# Designing a nanobody against an Aeromonas VgrG/Pvc8 protein

A phenylalanine sits among the hydrophobic side chains of several strands at this site. The target is a contractile injection system protein of the VgrG/Pvc8 family from Aeromonas salmonicida, possibly just one domain of it.

Target sequence: MAQSTGLQFTVKVGALADSTFVVASFKLEEGLNRPFNLKLEVASHQPDIDFGAVLDQPCELLVWYNGELQRRVCGVVSEFAQGDSGFRRTRYSLEVKPALWRLSLRQ

Starting nanobody (VHH): QVQLQESGGGLVQAGGSLRLSCAASRSISSFLMLNWYRQPPGMQRELVATIFFPLLNIYADSVKGRFTISRDRARNTVYLQMNSLKPEDTGVYYCNASSEWSGGKPDPEYWGQGTQVTVSS

That phenylalanine, target F26, starts out touching binder L32, F52 and W101, one from each binding loop (CDR1, CDR2 and CDR3). Numbering is sequential along each chain, and residues belong to the binder unless marked as the target's. Every structure here, and every rise, fall or tie in binding, is computed rather than measured. Each step is made on and compared with the incumbent, the best design so far.

## The loops around target F26

Problem: Can I order F52Y and E100D without worrying about losing binding?

Solution: No, predicted binding drops sharply, and both are discarded. F52 lies against target F9, F26 and V63, and E100 against target K27. The variant cannot be placed reliably. A hydroxyl may be costly among greasy side chains, or the shorter acid may reach the lysine poorly.

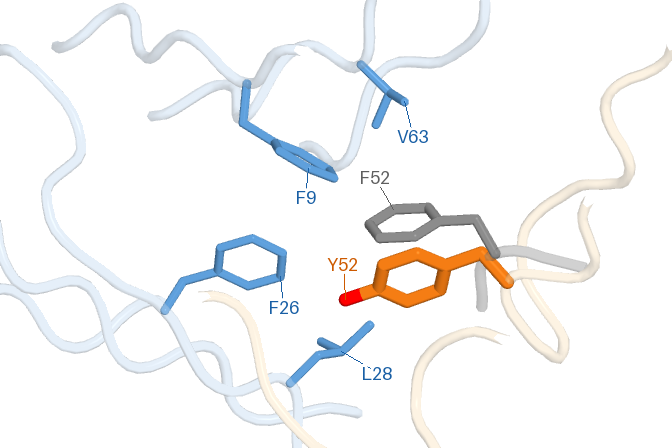
F52Y near target F9, F26 and V63, with the old side chain gray, the new one orange and target residues blue. Each close-up shows one of several predicted models, with close polar atoms joined by dashes; a bond that most other predictions lack is treated as absent in the text.

Problem: Would L32I, E100V and W101H give me a better binder?

Solution: No, a worse one is predicted, and the start remains the incumbent. W101 covers target L7, F9 and F26 and shares a backbone hydrogen bond with the last. No dependable pose emerges, but histidine probably covers less of that patch. The other substitutions put branching close to the backbone beside target F26 and K27.

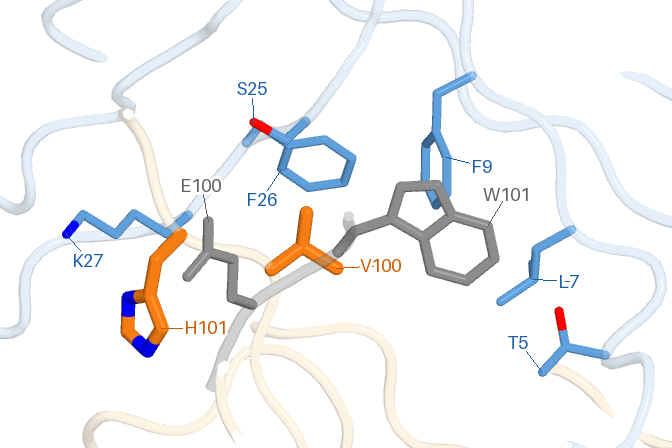
W101H and E100V, laid onto the earlier pose, near target L7, F9, F26 and K27.

Problem: Do S30R, L32N and W101F leave binding better or worse?

Solution: Worse, by prediction, so none is kept. S30 only grazes target E30, while L32 and W101 both meet target F26. The new contacts are uncertain, though a polar asparagine and a smaller ring could each weaken hydrophobic packing.

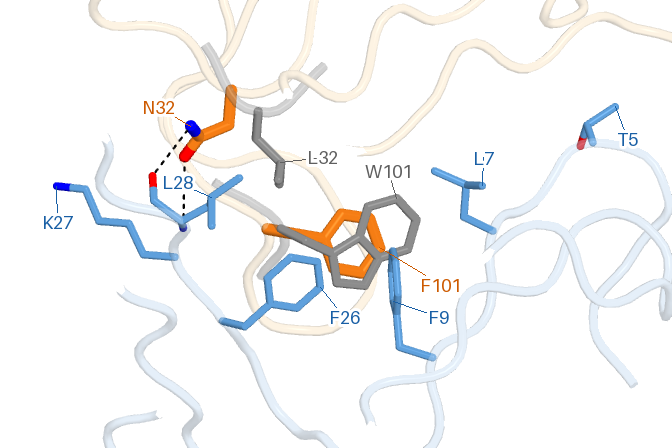
W101F and L32N near target L7, F9 and F26.

Problem: Do L32P, F52W and S99I leave binding unchanged?

Solution: No, computed binding goes down, and the incumbent stays. S99 hardly reaches target K27, but L32 and F52 both rest on target F26. With no trustworthy pose, loop strain from proline and crowding from tryptophan are only possibilities.

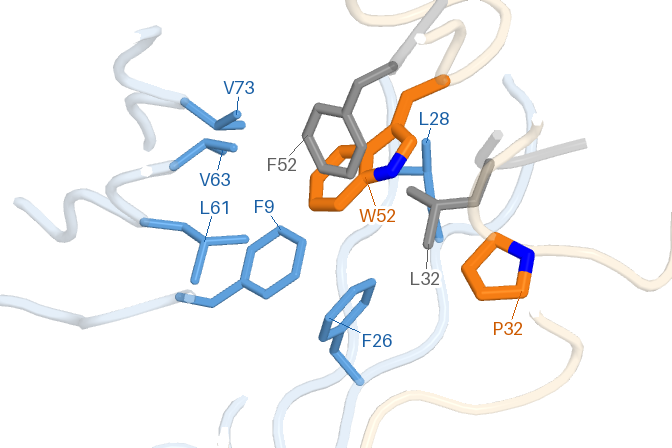
F52W and L32P near target F9, F26 and V63.

## CDR2 and its CDR1 neighbours

Problem: Can I order F52L and L56I without losing binding?

Solution: Yes, binding is expected to improve, and this becomes the incumbent. L52 keeps target F9 and V63 but releases target F26. I56 keeps target R71 and gives up target V63 and Q70. M33 leaves target L7, while F53 gains target F26 and L38, and L55 gains target W101. The pair may let neighbouring side chains settle closer.

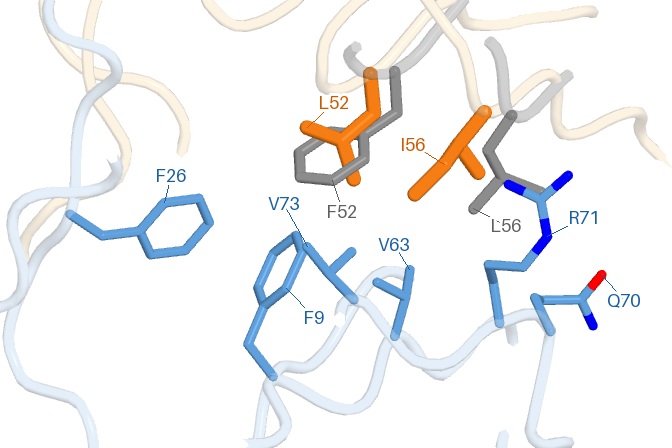
F52L and L56I near target F9, F26, V63 and R71.

Problem: Would S29D, F31I and L52H improve on what I have now?

Solution: No, the binder is predicted to be much worse and is set aside. S29 and F31 only skim the target, whereas L52 sits on target F9 and V63. The pose is unresolved, but polar histidine plausibly suits that oily spot badly.

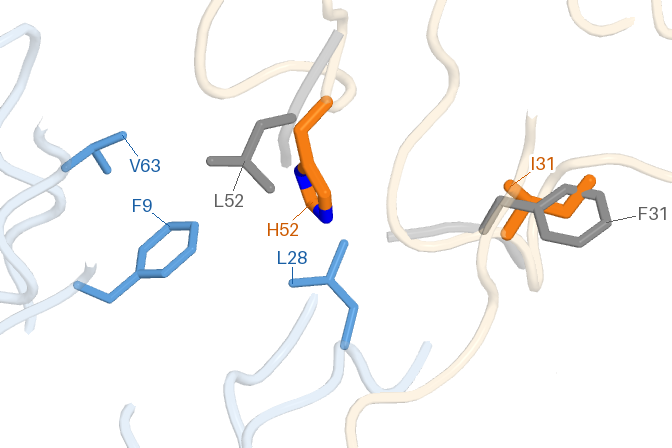
L52H and F31I, laid onto the earlier pose, near target F9, L28 and V63.

Problem: Is binding better or worse with F31E and P54E?

Solution: Far worse in the model, so both are dropped. F31 brushes target L28, and P54 rests on target F36. The variant has no convincing placement, perhaps because two carboxylates resist giving up water beside these nonpolar residues.

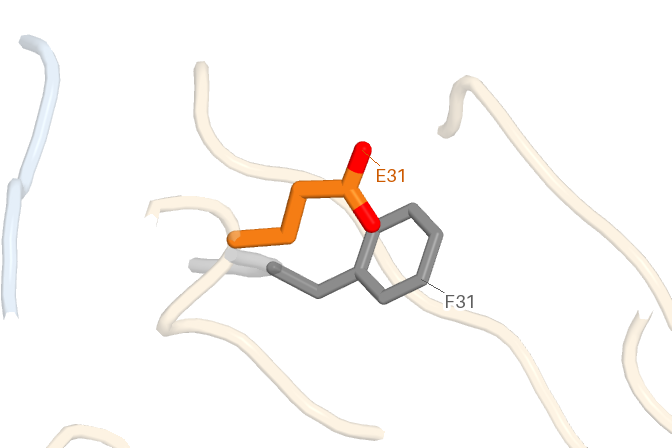
F31E, with no target residue close enough to draw.

Problem: Does binding stay the same with F53L, P54Y and L55Y?

Solution: No, predicted binding rises, and all three carry forward. F53 touches target F26, L28, L38, L61 and V73, while L53 retains only target L28. Y54 adds that leucine to proline's contact with target F36. Y55 loses target W101 and just brushes target V73, and framework W111 gains target Q3. Moving aromatic bulk along the loop may fit the surface better, though no single substitution can take the credit.

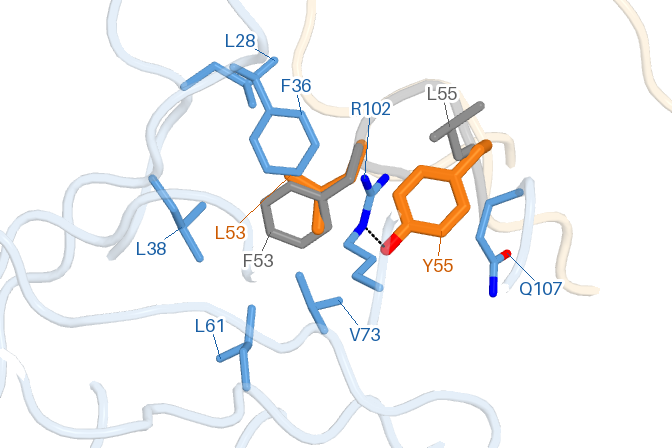
F53L and L55Y near target L28, F36, L38 and V73.

Problem: Can I safely order Y54F and I58V?

Solution: Yes, binding is predicted to hold steady, though the incumbent stays. F54 keeps target L28 and F36 and adds target R106, whose backbone also hydrogen-bonds with binder R73. V58 keeps target Y65 and trades target Q70 for target L7. The tyrosine hydroxyl looks dispensable.

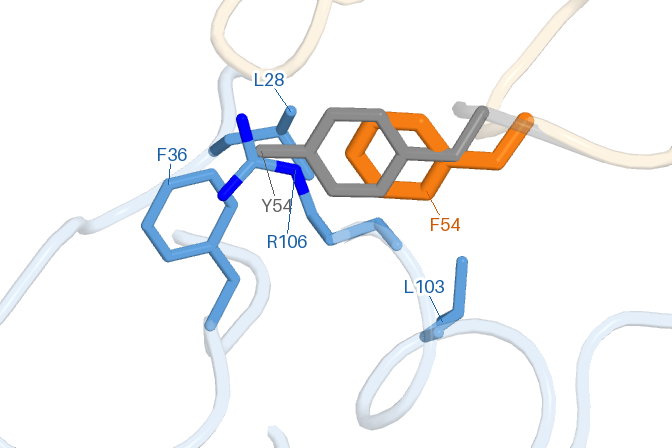
Y54F near target L28, F36 and R106.

## CDR3 and the target's strands

Problem: Would ordering E100R and W101R get me a better binder?

Solution: No, a far worse one is expected, and neither is kept. The complex cannot be modelled with confidence. R100 may repel target K27, where glutamate offers the opposite charge, and R101 probably cannot replace an indole on target L7, F9 and F26.

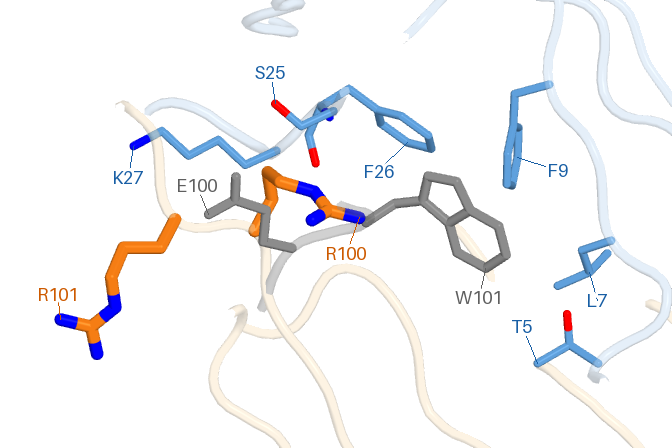
E100R and W101R, laid onto the earlier pose, near target L7, F9, F26 and K27.

Problem: How does the binder fare against the incumbent with F31H, L32I and Y55E?

Solution: Much worse, as computed, so the incumbent stands. H31 loses a faint touch on target L28, I32 reaches that residue as well as target F26, and E55 grazes target R71 instead of target V73. The binder shifts: W101 gains target V23 and S25 but leaves target L7, and framework R45 and L47 stop packing against target Q3 and T5. Those losses may outweigh the gains.

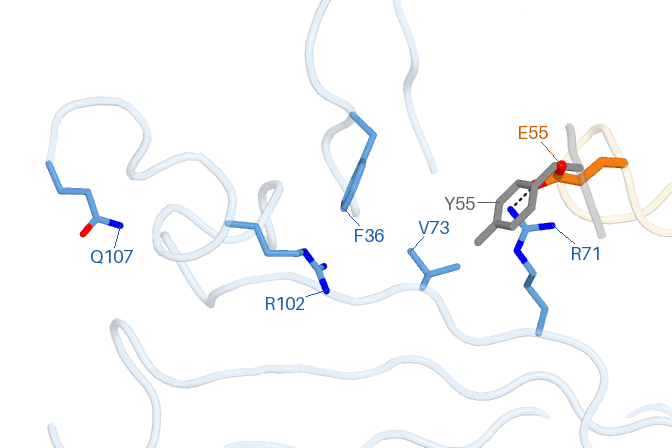
Y55E near target F36, R71 and V73.

Problem: Is binding unchanged by Y54K and I58V?

Solution: Yes, essentially unchanged in the prediction, and neither is adopted. K54 meets target L28 and F36 as tyrosine does, probably through its hydrocarbon stem. V58 keeps target Y65 and Q70 and adds target L7.

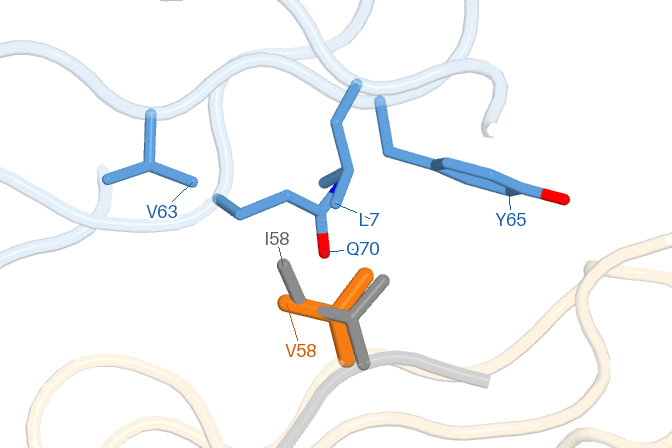
I58V near target L7, Y65 and Q70.

Problem: Can I order L52W and W101I without risking binding?

Solution: No, modelled binding falls steeply, and both are rejected. W52 leaves target F9 and spreads over target F26, L61, V63 and V73. I101 still touches target F9 and F26 but loses target L7 and the backbone hydrogen bond. The binder moves, losing packing at target Q3 and T5. Extra bulk in one loop apparently cannot replace bulk removed from another.

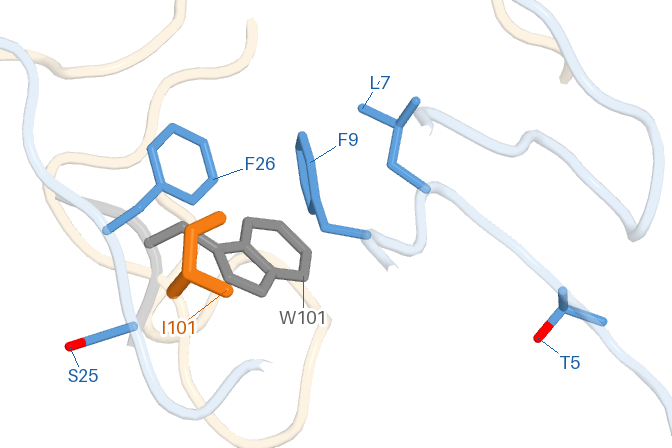
W101I near target L7, F9 and F26.

Problem: Would S99L and P108N give me a better binder?

Solution: Yes, a better one is predicted, and it becomes the incumbent. S99 lightly touches target K27, and L99 adds only a brush with target L28. Position 108 has no lasting target contact before or after. The contacts do not explain the gain.

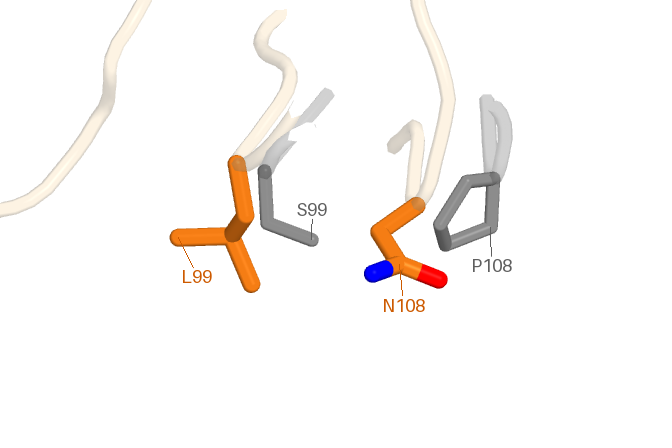
S99L and P108N, with no target residue close enough to draw.

## Around target L28 and the rim

Problem: Do F31M and Y54W leave binding better or worse?

Solution: Neither; predicted binding is about equal, and the incumbent stays. M31 grazes target L28 as F31 does. Y54 now lies on target L28 and L103, and W54 adds target F36 and R106 without evident benefit.

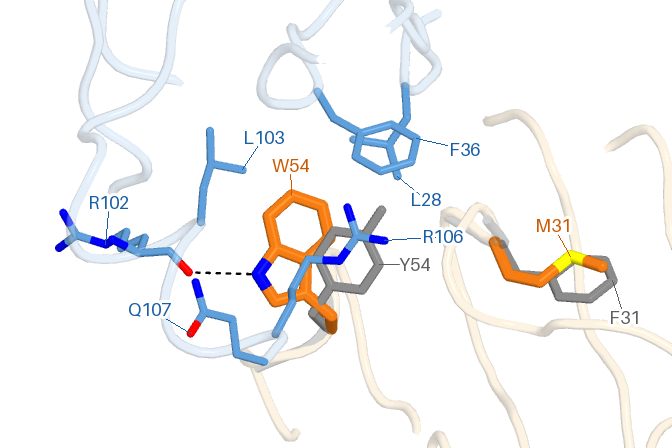
Y54W and F31M near target L28, F36, L103 and R106.

Problem: Do S98A, K105R and D107S leave binding as it is?

Solution: Yes, computed binding is about the same, and none carries forward. The original residues make no steady contact, and only R105 comes to brush target M1. These positions probably contribute little directly.

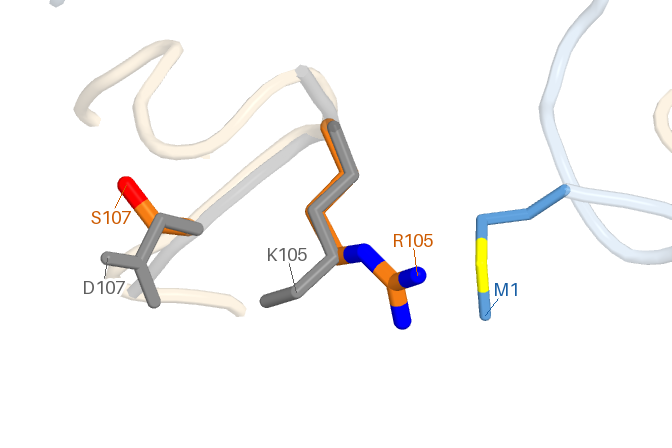
K105R and D107S, with target M1.

Problem: Can I order L32W, Y54V and S102A and keep my binding?

Solution: No, binding is expected to drop, so they are discarded. W32 extends from target F26 to target L7, F9 and L28. V54 trades target L28 and L103 for target F36 and W101, while position 102 still skims target A24 and S25. The pose shifts, taking L52 off target F9 and V63 and L47 off target T5. The new tryptophan may compete with L52 for room.

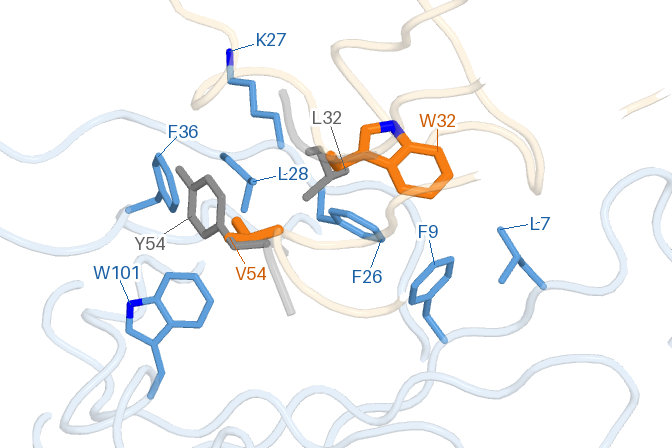
L32W and Y54V near target F9, F26, L28 and F36.

Problem: Would N57L and K105R beat the incumbent?

Solution: No, an equivalent binder is predicted, and neither is kept. Neither position holds a steady target contact before or after, which may explain the tie.

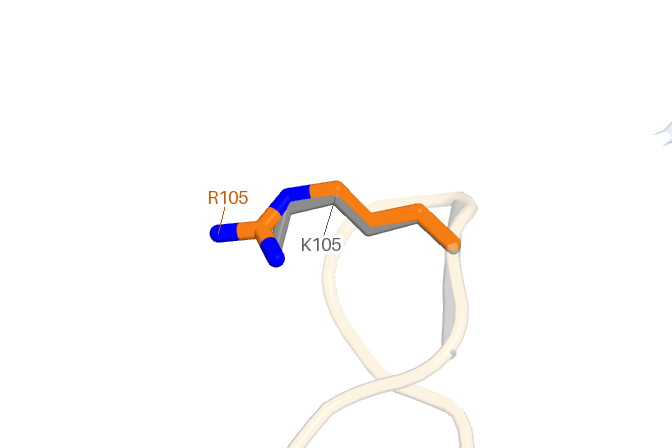
K105R, with no target residue close enough to draw.

Problem: Is binding better or worse with Y54R, I56F and E100Q?

Solution: Neither; modelled binding is about level, and the incumbent stands. R54 keeps target L28, swaps target L103 for target L32, and hydrogen-bonds to the backbone of target G31, L32 and N33. F56 touches target V73 as well as target R71, and L53 gains target F36. The new hydrogen bonds may merely replace bonds to water. Q100 still meets target K27, suggesting that a negative charge is optional.

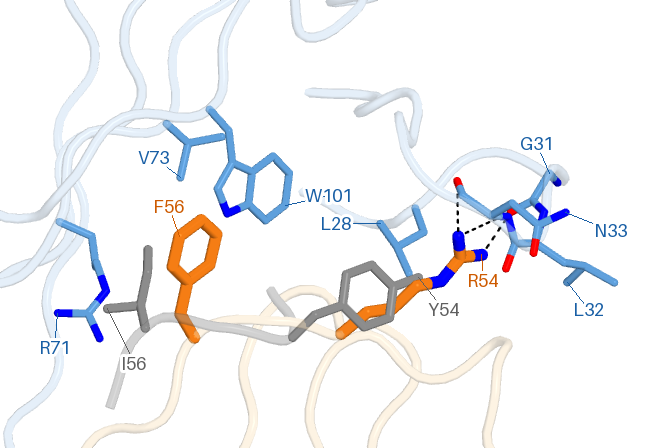
Y54R and I56F near target L28, G31, L32, N33, R71 and V73.

## The whole interface

The best design carries F52L, F53L, P54Y, L55Y, L56I, S99L and P108N. It is predicted to bind far better than the start, with a confidently modelled interface.

Final sequence: QVQLQESGGGLVQAGGSLRLSCAASRSISSFLMLNWYRQPPGMQRELVATILLYYINIYADSVKGRFTISRDRARNTVYLQMNSLKPEDTGVYYCNASLEWSGGKPDNEYWGQGTQVTVSS

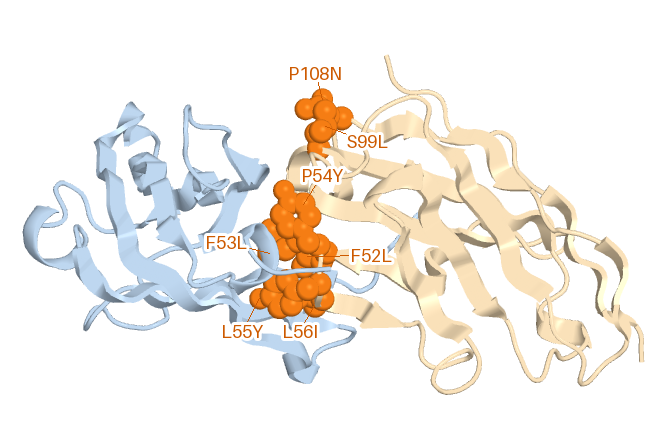
The final complex, with the target pale blue, the binder pale orange and side chains that differ from the start as orange spheres.

The predictions favor hydrophobic cover for the target's strands: W101 on target L7, F9 and F26, L32 on target F26, and L52 on target F9 and V63. Backbone hydrogen bonds join W101 to target F26 and G103 to target A24. Framework R45 and L47 hold target Q3 and T5, and variants that shift L47 off its partner fare worse.

In CDR2, they favor L53 against target L28, L38 and V73, followed by Y54, Y55 and I56, with isoleucine or valine at 58. Position 54 accepts aromatic or long basic side chains, and position 100 accepts glutamate or glutamine. L99 and N108 are favored together for reasons that remain unclear.

They disfavor replacing W101 or L32, putting tryptophan or a polar ring at 52, and adding acids at 31, 54 or 55. Every step combines substitutions, so each of these preferences is an inference.